# Side-chain swaps in a nanobody against a DUF5348 domain-containing protein

The target was a DUF5348 domain-containing protein from Eubacteriales.

Target sequence: MKIGFLQKREDGRFELQDENGNYITYFTSGEPIEIFVEGYGWVTGRVEYSDNYGGYYFYNSEGRHRSLYNGIKARCN

Starting nanobody, numbered sequentially: EVQLVESGGGLVQAGGSLRLSCAASGFISSSAVMTWYRQAPGKEREWVAAIEGSGSTYYADSVKGRFTISRDNSKNTVYLQMNSLKPEDTAVYYCNVNDFPVPSSDGNYWGQGTQVTVSS

Backbone model:
Amino acid sequence: MKIGFLQKREDGRFELQDENGNYITYFTSGEPIEIFVEGYGWVTGRVEYSDNYGGYYFYNSEGRHRSLYNGIKARCN
Amino acid sequence: EVQLVESGGGLVQAGGSLRLSCAASGFISSSAVMTWYRQAPGKEREWVAAIEGSGSTYYADSVKGRFTISRDNSKNTVYLQMNSLKPEDTAVYYCNVNDFPVPSSDGNYWGQGTQVTVSS
Repeated sequence: MKIGFLQKREDGRFELQDENGNYITYFTSGEPIEIFVEGYGWVTGRVEYSDNYGGYYFYNSEGRHRSLYNGIKARCN
Repeated sequence: EVQLVESGGGLVQAGGSLRLSCAASGFISSSAVMTWYRQAPGKEREWVAAIEGSGSTYYADSVKGRFTISRDNSKNTVYLQMNSLKPEDTAVYYCNVNDFPVPSSDGNYWGQGTQVTVSS
């Protein structure tokens, strides 16, 4: 389980970076991700793309959406 | 249903300041994130800043140190204080609310935008 913080790169995709800012991995459409949401804890879903949600965003099987931005705590396998 | 009303845009000289406001009507949960985006003509919409219900704030590198996002939870209002404005900050600024616990209503709302024009 890789854990870190999201950082948006120039192409609009998000990288996962460790607490020191070191690159771990990146996400593109369809890739699984878990994000930490205040009040919910870790939630499981995937990365998708829509301009309506600001570009690359979180989506899951319950139909929940979360716009992604720098500093979101995230994890993946 | 949530409606967002933006205000505070206008024309300002480079080096100047503006404060944008975005008032939300309707129910917004404590897990909602309120966000500013901007879009210049011919460009993709760009994320600018976000504030979570806890008060935690996040900024795009291009505005860090110059812009400050804040919110008043009792009024469901988010503010963007923009200092040291540059011509490249010229854009339509959009407010967004993403309210995670409302899957039946999409939970994602946009304002109509407010124009900010920075002259050299």

All structures and binding effects described here were predicted by a model, and none was measured in an experiment.

## CDR3 and CDR1 along the target's surface

Once N108P was introduced into CDR3, the binder was predicted to hold the target far more loosely than the starting design did. Its N108 had hydrogen-bonded to the backbone of target N52 and rested against target Y53. Proline has no donor for such a bond and restricts the backbone, which may explain why the model could not place this variant reliably.

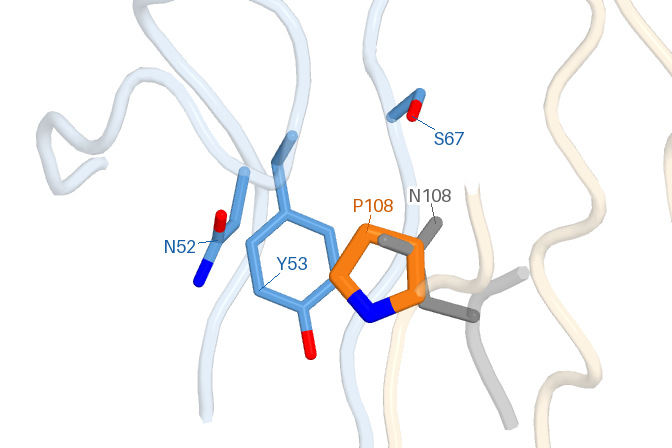
Binder swap N108P near target N52, Y53 and S67, with the old side chain gray, the new one orange and target residues blue. Dashes in these pictures mark polar contacts in a single prediction; the text follows the consensus of the predictions, so the two can differ.

According to the prediction, the V33L variant bound better than the starting design, and it became the incumbent, the best design so far. In CDR1, valine had touched target R66 and Y69, and the longer leucine also reached S67, plausibly filling spare room. The framework shifted too, with binder Y37 gaining a hydrogen bond to target S67 and binder R45 one to the backbone of target N52.

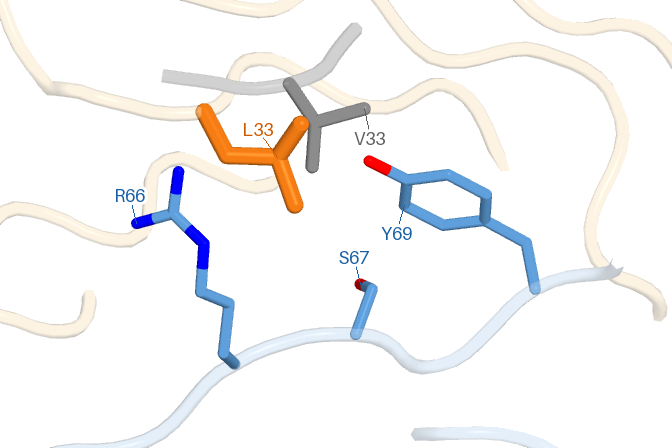
Binder swap V33L beside target R66, S67 and Y69.

Relative to the incumbent, F100L made the predicted interaction far weaker. This CDR3 phenylalanine had lain against target V37, V43, R64 and R66, a surface of valines and arginine stems suited to a hydrophobic group. The leucine variant had no dependable docked structure, so in this background the ring seemed hard to replace.

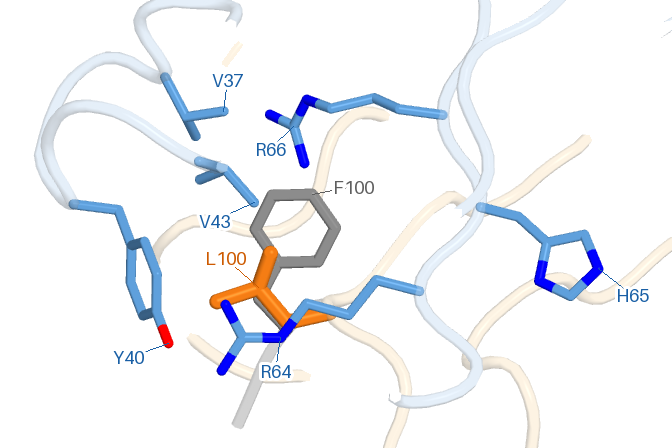
Binder swap F100L, overlaid on the earlier pose, with target V37, V43, R64 and R66.

The computed outcome of N98D in CDR3 was no real change in binding, and the incumbent stayed. Asparagine had hydrogen-bonded to target Y53, R66 and S67 and touched H65, whereas aspartate kept only a contact with R66. A negative charge near that arginine may have offset the lost bonds.

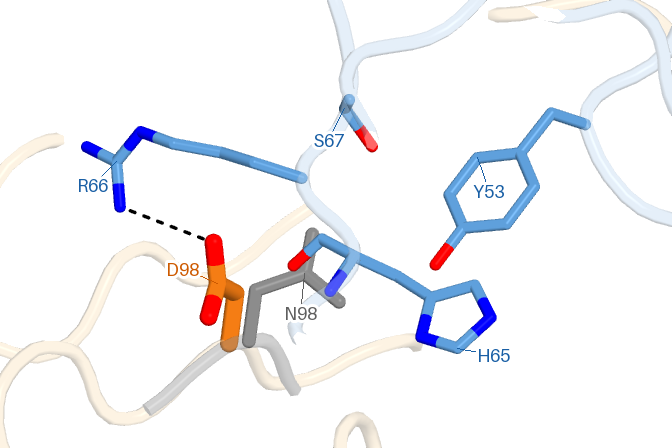
Binder swap N98D among target Y53, H65, R66 and S67.

## Around target R66, S67 and Y69

If L33Q, E52R and N98T were made together, the model indicated, binding would probably be severely compromised. No trustworthy complex emerged. In CDR2, binder E52 had formed a salt bridge with target R66 and a hydrogen bond to Y69, so arginine there risked repulsion. But the binder also traded a hydrophobic side chain at 33 for a polar one and changed its hydrogen-bonding group at 98, so no single swap could be blamed.

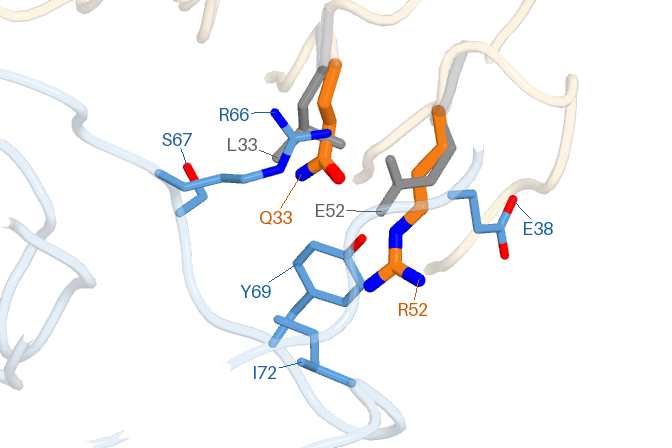
Binder swaps E52R and L33Q, overlaid on the earlier pose, with target E38, R66, S67 and Y69.

With L33F, the predicted association deteriorated sharply, and the binder's position became uncertain. The space against target R66, S67 and Y69 had accepted valine and leucine, but was perhaps too tight for a rigid aromatic ring.

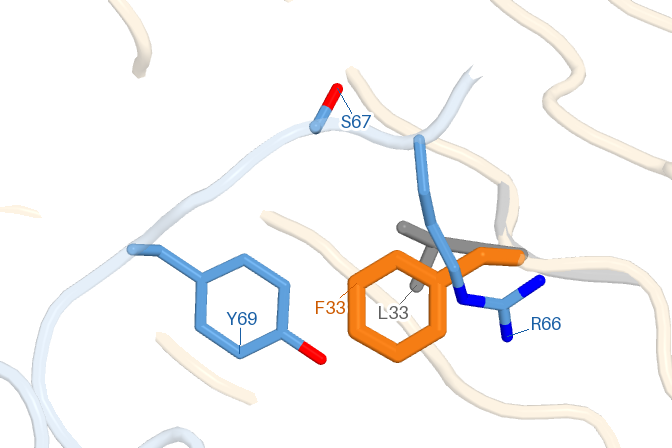
Binder swap L33F, overlaid on the earlier pose, with target R66, S67 and Y69.

Once N96K was introduced at the base of CDR3, modelled binding became far looser, with no reliable docking. The asparagine had hydrogen-bonded to target S67. Lysine probably fitted that close polar contact poorly, being longer and bringing a positive charge near target R66.

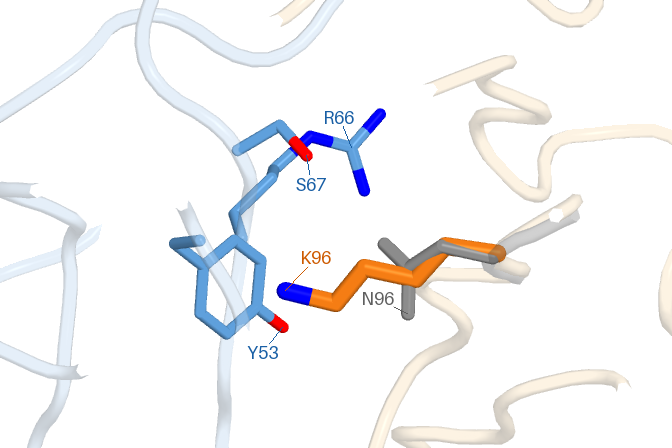
Binder swap N96K, overlaid on the earlier pose, with target Y53, R66 and S67.

## The target's valine patch and the CDR2 edge

According to the prediction, the F100V variant bound far worse than the incumbent. The model found no convincing arrangement for it, and valine was plausibly too short to span target V37, V43, R64 and R66 as phenylalanine had.

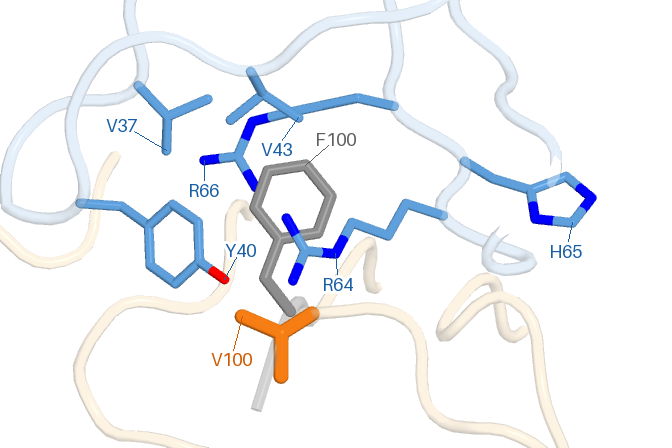
Binder swap F100V, overlaid on the earlier pose, with target V37, V43, R64 and R66.

Relative to the incumbent, F100I also made the computed interaction far weaker and left the complex unresolved. Isoleucine is strongly hydrophobic but branches next to the backbone, which suggested that shape mattered on this patch as well as greasiness.

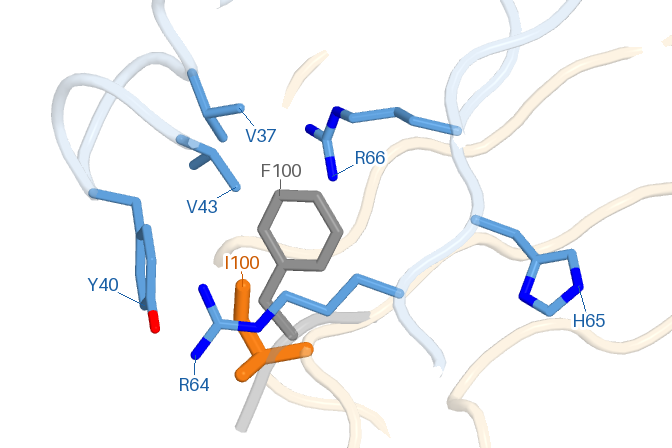
Binder swap F100I, overlaid on the earlier pose, with target V37, V43, R64 and R66.

The predicted outcome of combining A32F in CDR1 with S54G and Y58K in CDR2 was a large loss of binding, with no credible bound structure. Binder A32 had made no consistent target contact, while S54 and Y58 had hydrogen-bonded to target E38, and Y58 had also leaned on target Y69. Removing those hydroxyls, losing the ring or crowding CDR1 could each have contributed.

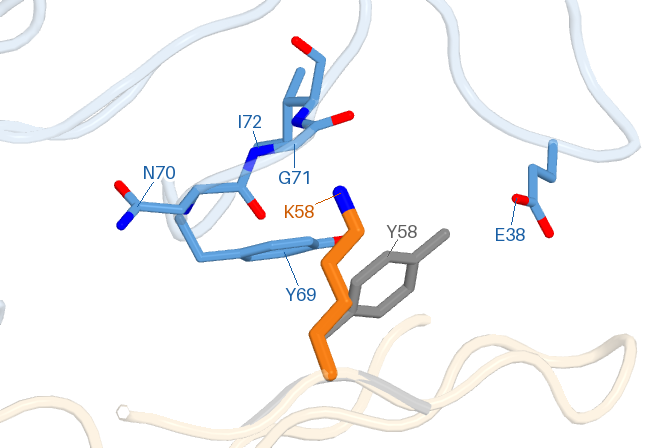
Binder swap Y58K, overlaid on the earlier pose, with target E38, Y69, N70 and G71.

If F100E were made, the calculation suggested, binding would probably be badly compromised. Glutamate might have paired with target R64 or R66, but the variant could not be docked with any certainty. Putting a charge against target V37 and V43 likely cost more than the arginines could repay.

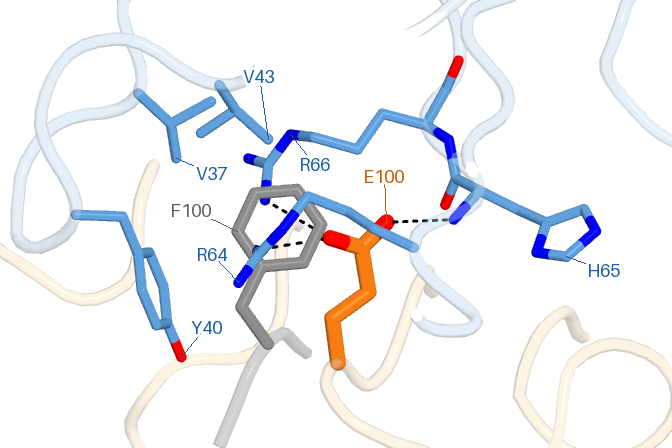
Binder swap F100E near target V37, V43, R64 and R66.

## Against target Y40 and the R64 to R66 strand

With S31L, N98D and S104V together, the predicted association improved, and this variant became the incumbent. In CDR1, leucine 31 met target Y40 as serine had, but offered the ring more hydrophobic surface. In CDR3, valine 104 grazed target R64, where serine had made no lasting contact. Binder D98 formed a salt bridge with target R66, while binder E52 lost its own. N98D alone had been neutral, so the gain presumably needed at least one of the other swaps.

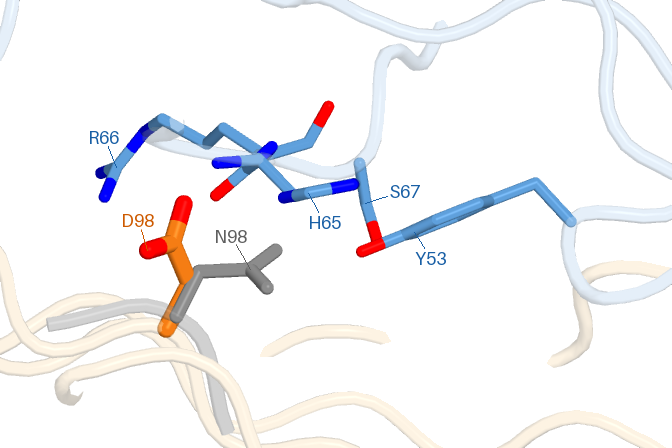
Binder swap N98D with target Y53, H65, R66 and S67.

Once D98L was introduced, the binder was expected to hold the target far more loosely, and it had no well-defined placement. Aspartate had touched target H65 and engaged both the charge and the backbone of R66. Since asparagine had also served here, leucine's likely problem was its inability to make side-chain hydrogen bonds.

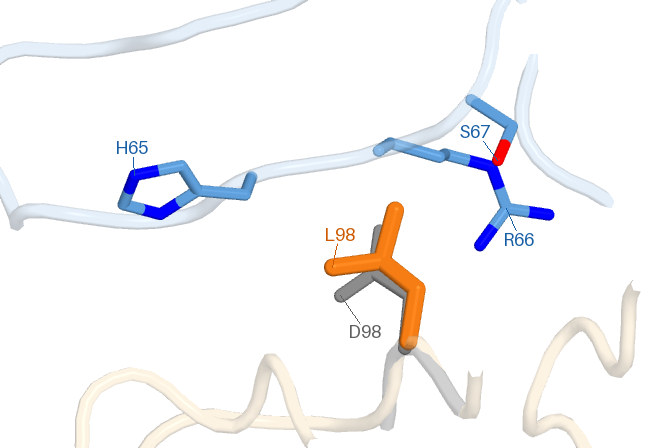
Binder swap D98L, overlaid on the earlier pose, with target H65, R66 and S67.

According to the prediction, the L33K variant bound far worse than the incumbent and gave no dependable complex. Leucine had nestled against target R66 and Y69. Lysine would have put a positive charge beside the arginine, at a site that seemed to prefer a moderate-sized aliphatic group.

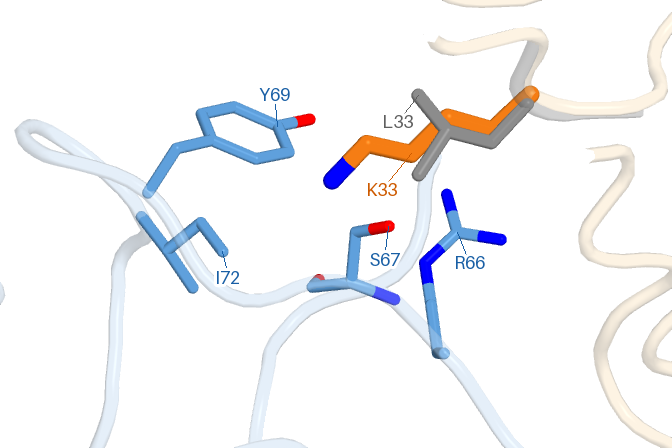
Binder swap L33K, overlaid on the earlier pose, with target R66, S67 and Y69.

Relative to the incumbent, F100L made the predicted interaction stronger, and the swap was carried forward. Leucine gave up the ring's contacts with target V37, Y40 and V43 but kept F58, R64 and R66, and the residue's backbone hydrogen bond moved from R64 to R66. In CDR2, binder E52 regained its salt bridge to target R66, and binder S56 gained a hydrogen bond to target E38.

The same swap had fared very badly before S31L, N98D and S104V were present. Those changes perhaps let the loop settle around a smaller side chain, though the contacts did not show how.

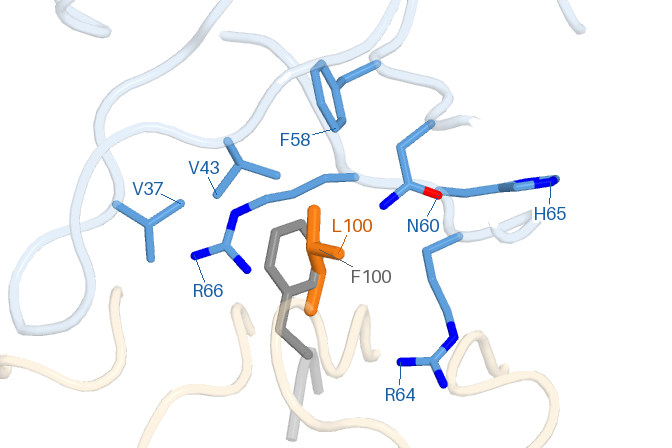
Binder swap F100L among target V37, V43, F58, R64 and R66.

The computed outcome of N108P in this newer background was a loss of binding, milder than before. Proline still touched target H65 but could not keep asparagine's hydrogen bond to its backbone. Binder V102 also lost its backbone bond to target R64, and binder L31 left target Y40. Both tests were consistent with position 108 needing a donor or a less constrained backbone.

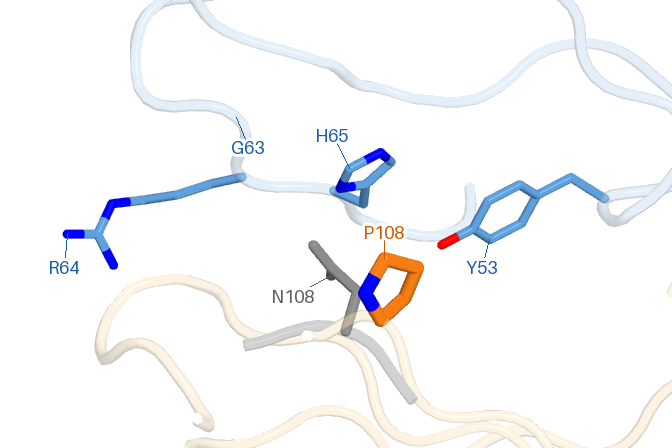
Binder swap N108P near target Y53, G63, R64 and H65.

If L33A, Y58F and P101R were made together, modelled binding would probably be severely compromised. Alanine 33 only brushed target R66 and Y69, where leucine had fitted closely. Phenylalanine 58 kept the contact with target Y69 and added G71, while arginine 101 in CDR3 stayed against target Y40 and added backbone hydrogen bonds to Y40 and R64. The space vacated at 33 was a plausible cause, but the swaps were not tested separately.

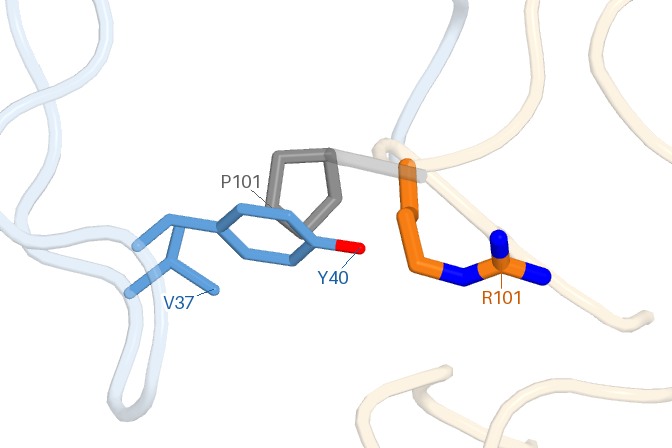
Binder swap P101R beside target V37 and Y40.

With S54G, D99E and L100I together, the predicted association deteriorated greatly. Glycine 54 reached target E38 through its backbone instead of a hydroxyl, and glutamate 99 made a backbone hydrogen bond to target R64, which aspartate had only skimmed. Isoleucine 100 moved toward target V37 and Y40, giving up F58 and R66, and binder E52 lost its salt bridge. Weaker engagement of target R66 may have mattered, although no swap was isolated.

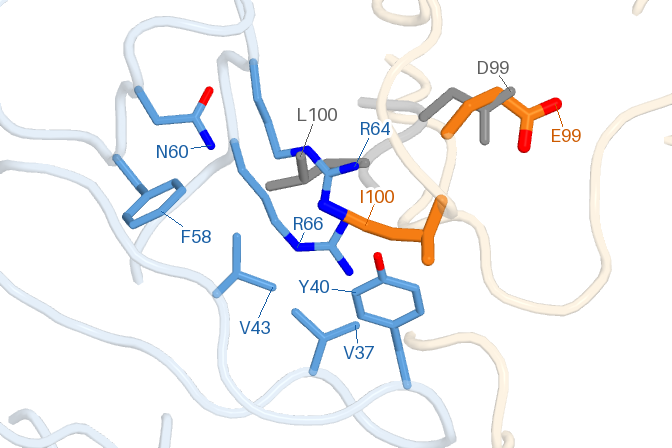
Binder swaps L100I and D99E with target V37, Y40, F58, R64 and R66.

## The whole interface

The best design carried S31L, V33L, N98D, F100L and S104V. It was predicted to bind far better than the start, with a confidently modelled interface.

Final nanobody sequence: EVQLVESGGGLVQAGGSLRLSCAASGFISSLALMTWYRQAPGKEREWVAAIEGSGSTYYADSVKGRFTISRDNSKNTVYLQMNSLKPEDTAVYYCNVDDLPVPVSDGNYWGQGTQVTVSS

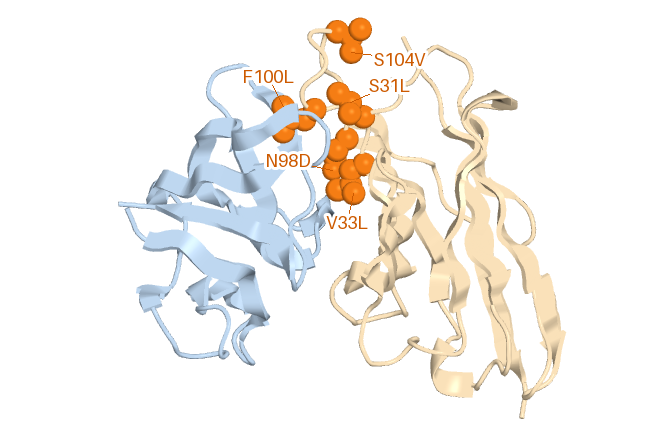
The final complex, with the target pale blue, the binder pale orange and side chains that differ from the start as orange spheres.

The predictions favored a binder built around the target's R64 to Y69 stretch. Binder position 33 did best with leucine against target R66, S67 and Y69. Position 100 needed a well-shaped hydrophobe against target F58, R64 and R66: phenylalanine at first, and leucine only after the changes at 31, 98 and 104. Leucine 31 lay against target Y40, though its separate value was untested.

Around these, the model favored compact polar groups: asparagine 96 for target S67, aspartate or asparagine 98 for target Y53 and S67, and asparagine 108 for the backbone of target H65. In CDR2, the best design kept glutamate 52 paired with target R66, serines 54 and 56 bonded to target E38, and tyrosine 58 against target Y69.

The predictions argued against lysine at binder 33 or 96, phenylalanine at 33, leucine at 98, proline at 108, and valine, isoleucine or glutamate at 100. Each preference came from a particular background, and F100L showed that one could reverse when other residues changed.